The target is a putative restriction endonuclease domain-containing protein from the cyanobacterial group Oscillatoriophycideae. Its binding site combines a beta strand open to backbone pairing, a neighbouring helix and nearby loops. The starting design was a 76-residue minibinder, with its first strand along that target strand and a helix on either side. All structures and outcomes here were predicted by computation, and none was measured.

Target sequence: MLQTPTTPESQTLLLELPTSIALSVTPEQFTALAAANRDLRLERTSQGELIVNPPAGWETGEQNWKIAGELYLWWRNTGEIGKVFDSSTGFTLPNGAIRSPDASWVSQNRWEALTPEDKITFPKICPDFVVVYNQQSRQDLSNQLQNAFT

Starting binder: MKEKFPKRGFIFVNNPEDALIWLEVAKEEPPLSKKDLELLKSAWERIKEKLKGEGIPVYALMDEDYEELKKKFSNQ

Modelled complex:
Amino acid sequence: MLQTPTTPESQTLLLELPTSIALSVTPEQFTALAAANRDLRLERTSQGELIVNPPAGWETGEQNWKIAGELYLWWRNTGEIGKVFDSSTGFTLPNGAIRSPDASWVSQNRWEALTPEDKITFPKICPDFVVVYNQQSRQDLSNQLQNAFT
Amino acid sequence: MKEKFPKRGFIFVNNPEDALIWLEVAKEEPPLSKKDLELLKSAWERIKEKLKGEGIPVYALMDEDYEELKKKFSNQ
């Protein structure tokens, strides 16, 4: 038989969110959710919608490793100029979104121009070199972009 | 035909939704310095050549490409 849940205010409830349902959060609420759910891959859209990403599949994981590795080697060869970040890093973008690209680099000058407040948790900056790879969308975008770039 | 290089950074994506999201955001940032652009050109050349050699599609998207992509997707 179903038990009526108790509602003590200290109790944590787990909610599985289907991808077809959007929940809107403020940046402060997003930060609290991310801190409480460090094992989840969370993002926020410009409209404030919470995105819960599943773990990466093997092809995406392998690709992210290769891209991050090449960006790291490049960065090291520059004398470590600027900042490099992996897929676990969230950025607060100018349009209000909080996104985690698969690999990124921020110029040294733009990083140093951030105040300490701007850097807290999810830096308030769009990286200058961004890689986003999604295995499921790869073929559709390749076809569309090939007409524009080849 | 030569590839163009962006003034505000490089965005490598493999789907149209992410492309439009990141291009719309990137245009709100100030232009990069000449020094940063030269650094990014070397990053672009390294990553482009390495990933193409492995059969992985890599596209650089720029401010001008945003308008072309937006128009192309709007015709769908």

Each step made substitutions in the current lead, the best binder up to that point.

## Step 1: Pro16Lys/Leu40Ala/Ile56Lys/Asn75Lys

The binder's Leu40 lay against target Trp105, Asp128 and Phe129, Pro16 against target Leu141, and Ile56 against target Gln63; Asn75 had no stable partner. The variant's predicted binding resembled that of the starting design, which remained the lead. The new side chains made little contact, but the binder shifted and formed new backbone hydrogen bonds with the target strand, perhaps offsetting the lost packing.

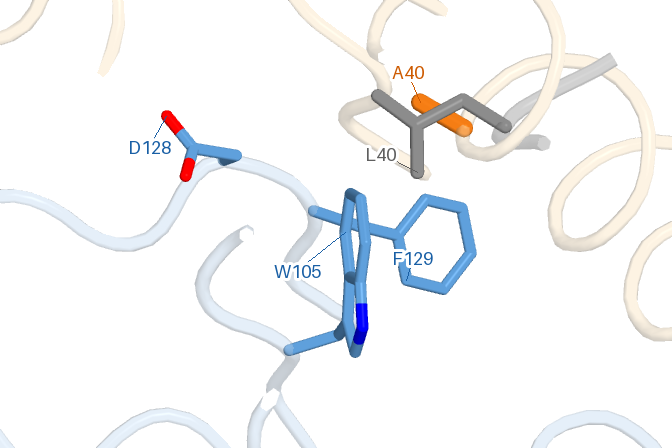
Leu40Ala beside target Trp105, Asp128 and Phe129, with the old side chain gray, the new one orange and target residues blue. In every panel, a dashed line is a polar contact in that particular model; the discussion ignores those that don't recur across predictions.

## Step 2: Ile21Glu/Lys50Phe

The binder's Ile21 only grazed target Arg99, while Lys50 rested on target Glu70. With both substitutions, the binder was predicted to bind more strongly, and it became the lead. Glu21 formed a salt bridge with Arg99, and Phe50 spread across target Lys66, Ile67 and Glu70. Either could explain the gain: one supplied a complementary charge, the other a ring to cover the helix's nonpolar atoms.

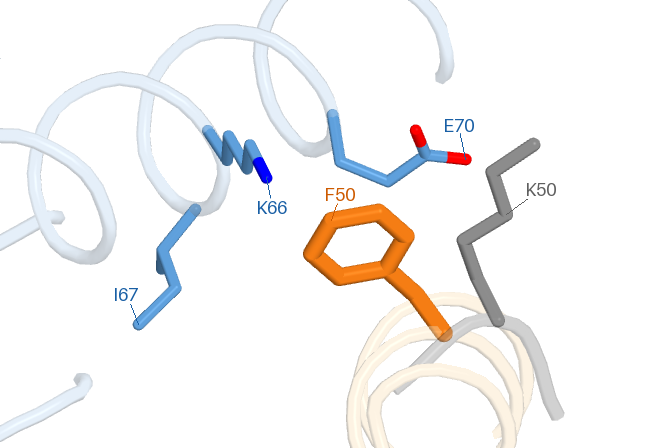
Lys50Phe with target Lys66, Ile67 and Glu70.

## Step 3: Trp22Tyr/Glu28Met/Trp44Tyr

The binder's Trp22 covered a broad target patch including Leu93, Arg99, Cys126 and Val130. Trp44 touched target Phe129, and Glu28 had no lasting contact. Computed affinity was on par with the current lead, which was kept. Tyr22 covered less, Tyr44 still met Phe129, and Met28 reached target Pro94 and Asn95, so losses and gains may have cancelled.

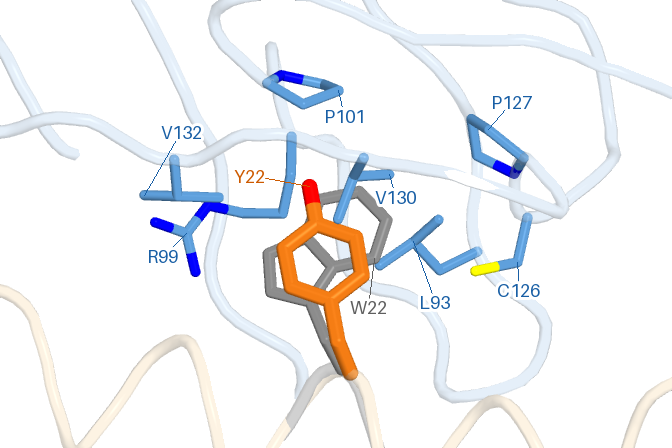
Trp22Tyr among target residues including Leu93, Arg99, Cys126 and Val130.

## Step 4: Phe12Leu/Trp22Tyr/Glu29Met/Met62Thr

In the current lead, Phe12 touched only target Val132, Trp22 occupied its broad patch, Glu29 formed a salt bridge with target Arg110, and Met62 had no steady partner. The modelled interface bound better, and all four substitutions were carried forward. Leu12 packed against target Phe129 and Val131 and made backbone hydrogen bonds with Val130 and Val132. Tyr22 kept part of its patch, while Met29 gave up the salt bridge. Closer strand pairing was a plausible cause, though no substitution was tested alone.

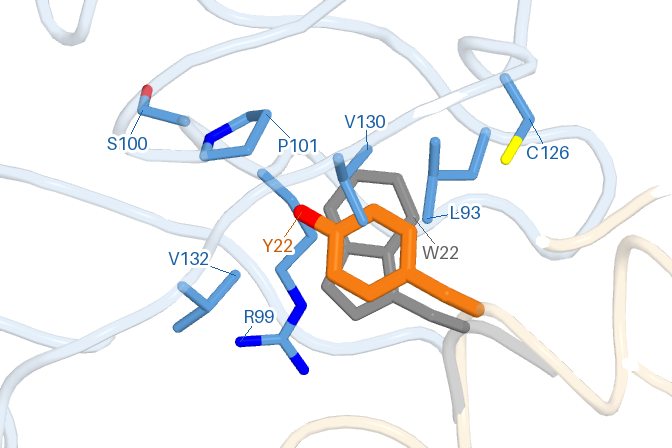
Trp22Tyr with nearby target residues including Leu93, Arg99 and Val130.

## Step 5: Leu12Phe/Met29Glu/Trp44Tyr

The binder's Leu12 was paired with the target strand, Met29 brushed target Arg110 and Cys126, and Trp44 met target Phe129. All told, the variant was expected to bind more weakly and was set aside. Glu29 regained its salt bridge and Tyr44 kept its contact, but Phe12 lost the backbone bonds and most of the packing. This suggested that leucine suited the strand better here, although phenylalanine had paired well in the starting design.

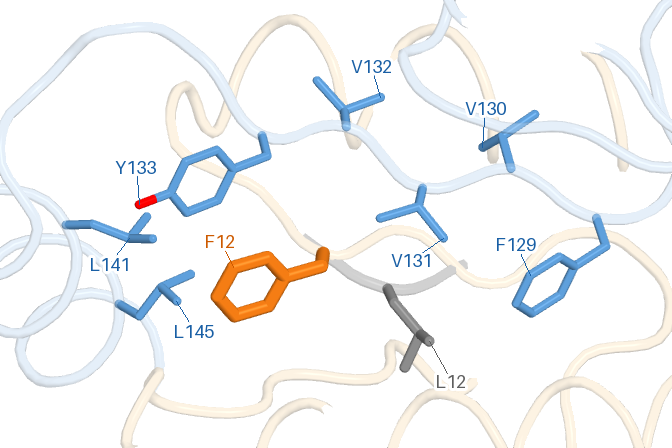
Leu12Phe beside the target segment from Phe129 to Tyr133.

## Step 6: Pro6Lys/Val13Ala/Asn14Thr

The binder's Val13 leaned on target Val132, and Asn14 hydrogen-bonded to the backbone of target Val132 and Asn134 while touching Tyr133. Pro6 had no stable partner. The prediction marked this variant as a better binder, making it the new lead. Thr14 preserved those bonds, Ala13 made less contact and Lys6 gained none, so contacts did not explain the improvement. Threonine's preference for extended backbones may have steadied the strand's end.

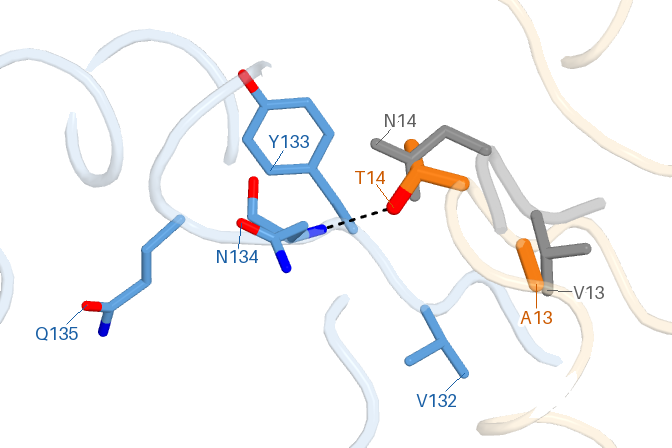
Asn14Thr and Val13Ala near target Val132, Tyr133 and Asn134.

## Step 7: Leu40Phe/Glu54Gln

The binder's Leu40 sat against target Trp105, Asp128 and Phe129, and Glu54 formed a salt bridge with target Lys66. Predicted binding trailed that of the current lead, and neither substitution was kept. Phe40 retained only Phe129, neutral Gln54 lost the salt bridge, and binder Phe10 lost its backbone bond to Asp128. An ill-fitting ring, the missing charge or both may have been responsible.

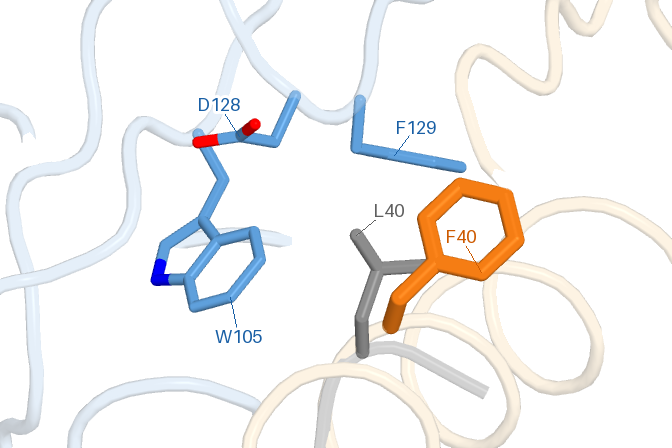
Leu40Phe with target Trp105, Asp128 and Phe129.

## Step 8: Leu39Ile/Asn75Ser

The binder's Leu39 contacted target Trp74, Thr78 and Ile81, while Asn75 had no lasting contact. So edited, the binder was predicted to bind about as strongly, and the lead stood. Ile39 kept Trp74 and Ile81, and Ser75 found no partner. A similarly sized aliphatic side chain apparently served this patch equally well.

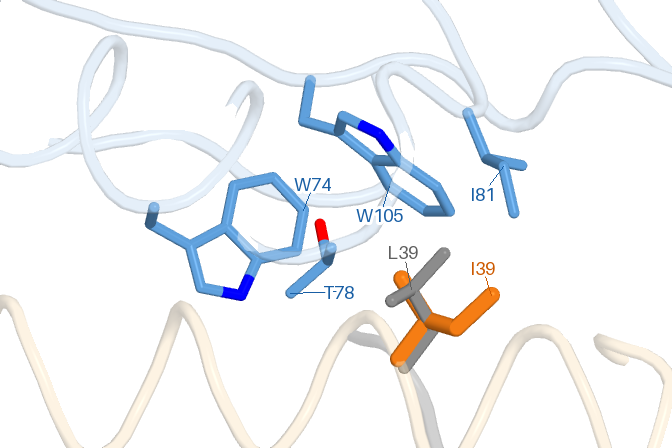
Leu39Ile near target Trp74, Thr78 and Ile81.

## Step 9: Phe10Met/Leu12Asn/Pro30Ala/Leu40Phe

The binder's Phe10 and Leu12 paired with the target strand and, like Leu40, packed against target Phe129. Pro30 skimmed target Arg110. Computed affinity fell far below that of the current lead, which stayed. Met10 and Asn12 lost their backbone bonds and their contact with Phe129, Phe40 touched only Phe129, and Ala30 had no steady partner. Disrupted strand pairing was the likeliest cause.

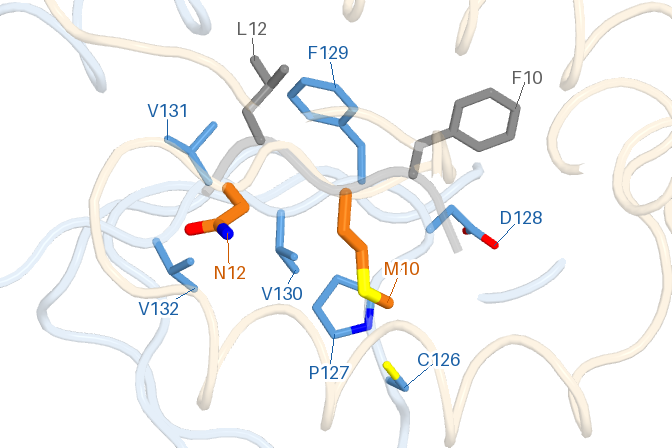
Leu12Asn and Phe10Met along target Cys126 to Val132.

## Step 10: Leu12Asn/Val25Met/Leu40Ala/Glu54Trp

The binder's Leu12 and Leu40 both touched target Phe129, Val25 met target Pro94, Asn95 and Cys126, and Glu54 paired with target Lys66. The modelled interface bound far worse, and the variant was dropped. Met25 added target Leu93 and Trp54 lay along the target helix, but the salt bridge disappeared and both Asn12 and Ala40 left Phe129. Peripheral packing apparently could not replace these losses.

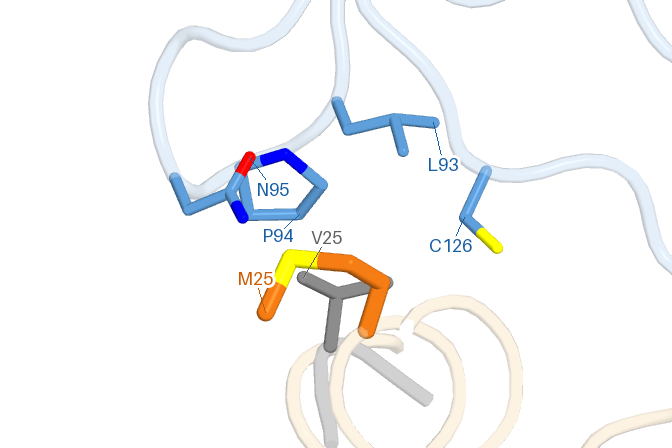
Val25Met with target Leu93, Pro94, Asn95 and Cys126.

## Step 11: Val25Ala/Ala26Gln

The binder's Val25 rested on target Pro94, Asn95 and Cys126; Ala26 had no stable contact. Overall, the variant was expected to bind much more weakly and was not adopted. Ala25 touched target Leu93 and Cys126 but lost Pro94 and Asn95, while Gln26 hydrogen-bonded to the backbone of target Pro127. Shrinking one side chain and enlarging its neighbour may have reseated the helix unfavorably.

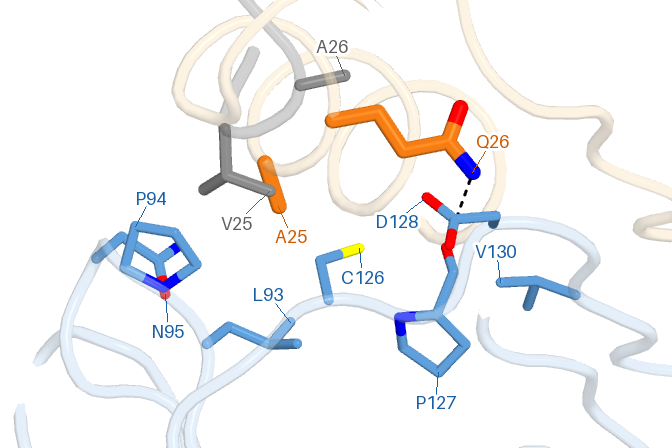
Val25Ala and Ala26Gln near target Leu93, Pro94, Asn95, Cys126 and Pro127.

## Step 12: Arg8Leu/Pro16Lys

Neither Arg8 nor Pro16 of the current lead touched the target consistently. The prediction rated the variant a much poorer binder, so the lead was unchanged. The replacements also lacked steady contacts, leaving no clear explanation at the interface. An effect on the binder's fold was possible, although Pro16Lys had been tolerated alongside other substitutions in step 1.

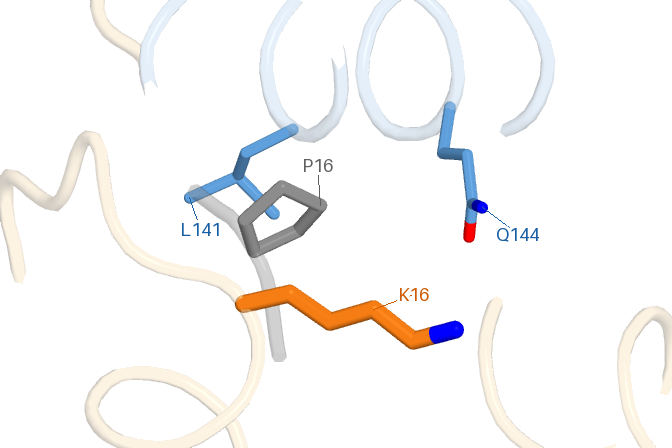
Pro16Lys with target Leu141 and Gln144.

## Step 13: Asp36Ile/Ile47Met/Glu54Gln/Ile56Asn

The binder's Asp36 touched target Trp105, and Ile47 met target Glu70, Leu71 and Phe129. Glu54 paired with target Lys66, and Ile56 contacted target Gln63 and Tyr133. Predicted binding lagged far behind the current lead, and nothing was carried forward. Ile36 kept Trp105 and Met47 added target Ile67, but Gln54 lost the salt bridge and Asn56 lost Gln63. Those losses may have loosened this end of the helix.

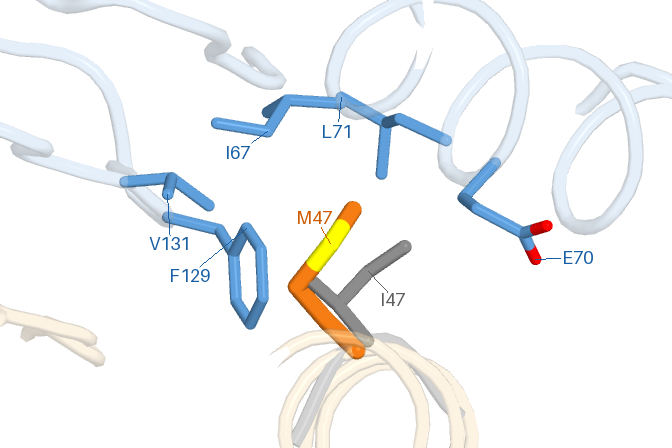
Ile47Met among target Ile67, Glu70, Leu71 and Phe129.

## Step 14: Met29Gln/Leu39Phe/Leu69Thr

The binder's Met29 now lay against target Arg110, Cys126 and Asp128, and Leu39 against target Trp74, Thr78 and Ile81. Leu69 had no steady partner. With these substitutions the binder was predicted to bind less strongly, and the lead held. Gln29 lost Asp128, Phe39 additionally reached target Trp105, and Thr69 gained nothing. Added polarity at position 29 or bulk at 39 could have been the cost.

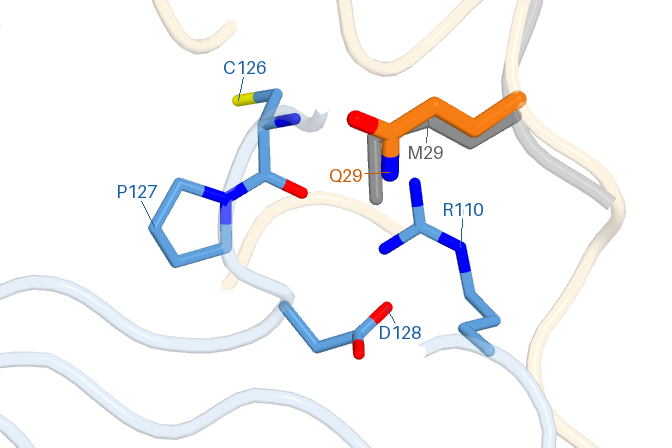
Met29Gln near target Arg110, Cys126 and Asp128.

## Step 15: Asn15Gly/Lys72Glu

The binder's Asn15 and Lys72 both lacked lasting target contacts. Computed affinity declined sharply relative to the current lead, which was retained. Neither replacement gained a partner, and the contacts did not account for the drop. Glycine may have made the turn after the binder's pairing strand too flexible.

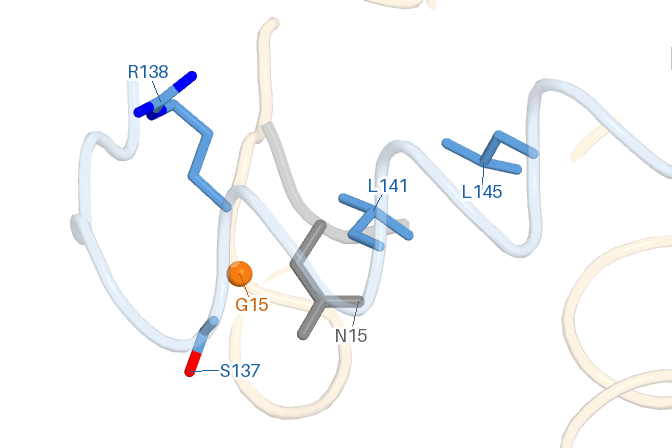
Asn15Gly with target Ser137, Arg138, Leu141 and Leu145.

## Step 16: Leu12Met/Pro30Ile/Leu39Tyr/Ser42Asn

The binder's Leu12 paired with the target strand, Pro30 grazed target Arg110, Leu39 touched target Trp74, Thr78 and Ile81, and Ser42 hydrogen-bonded to Trp74. The modelled interface bound much worse, and the variant was discarded. Met12 and Asn42 preserved their contacts, Tyr39 added a hydrogen bond to Thr78, and the Ile30 backbone bonded to Arg110, while binder Met29 lost target Asp128. These changes did little to explain so large a fall; crowding or a looser loop was possible.

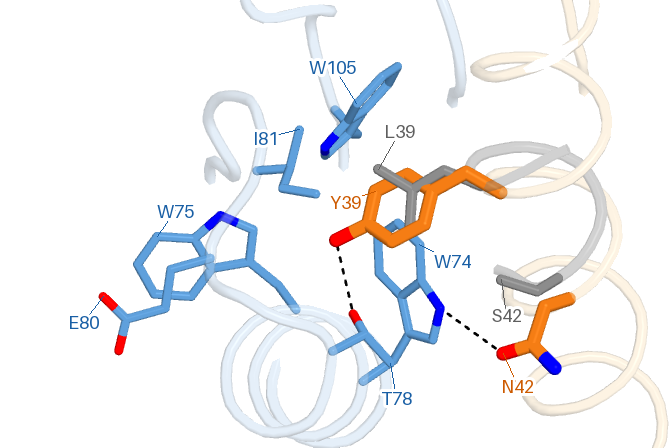
Leu39Tyr and Ser42Asn near target Trp74, Thr78, Ile81 and Trp105.

## What the predictions favor

The best design came from step 6 and also carried the substitutions of steps 2 and 4. It was predicted to bind far better than the starting design, with a confidently modelled interface.

Final binder: MKEKFKKRGFILATNPEDALEYLEVAKEMPPLSKKDLELLKSAWERIKEFLKGEGIPVYALTDEDYEELKKKFSNQ

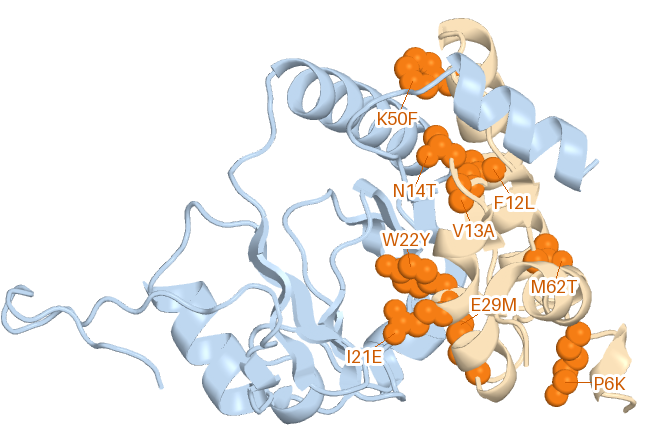
The final complex, with the target pale blue, the binder pale orange and side chains that differ from the start as orange spheres.

The predictions favor backbone pairing of binder Phe10, Leu12 and Thr14 with target Asp128 to Asn134, and hydrophobic side chains at binder positions 10, 12, 40, 44 and 47 around target Phe129. On one flank, they favor an aromatic at 22, valine at 25 and methionine at 29 over the target's Leu93 and Cys126 region. On the other, they favor leucine or isoleucine at 39 beside target Trp74, and phenylalanine at 50 over target Ile67. Acidic residues at binder positions 21 and 54 complement target Arg99 and Lys66.

Variants with asparagine at binder position 12, aromatics at 39 or 40, no charge at 54, or glycine at 15 all had weaker predicted binding. These substitutions always came with others, so they call for caution without establishing individual blame. Extra contacts did not reliably help, and residues without target contacts were not always safe to change.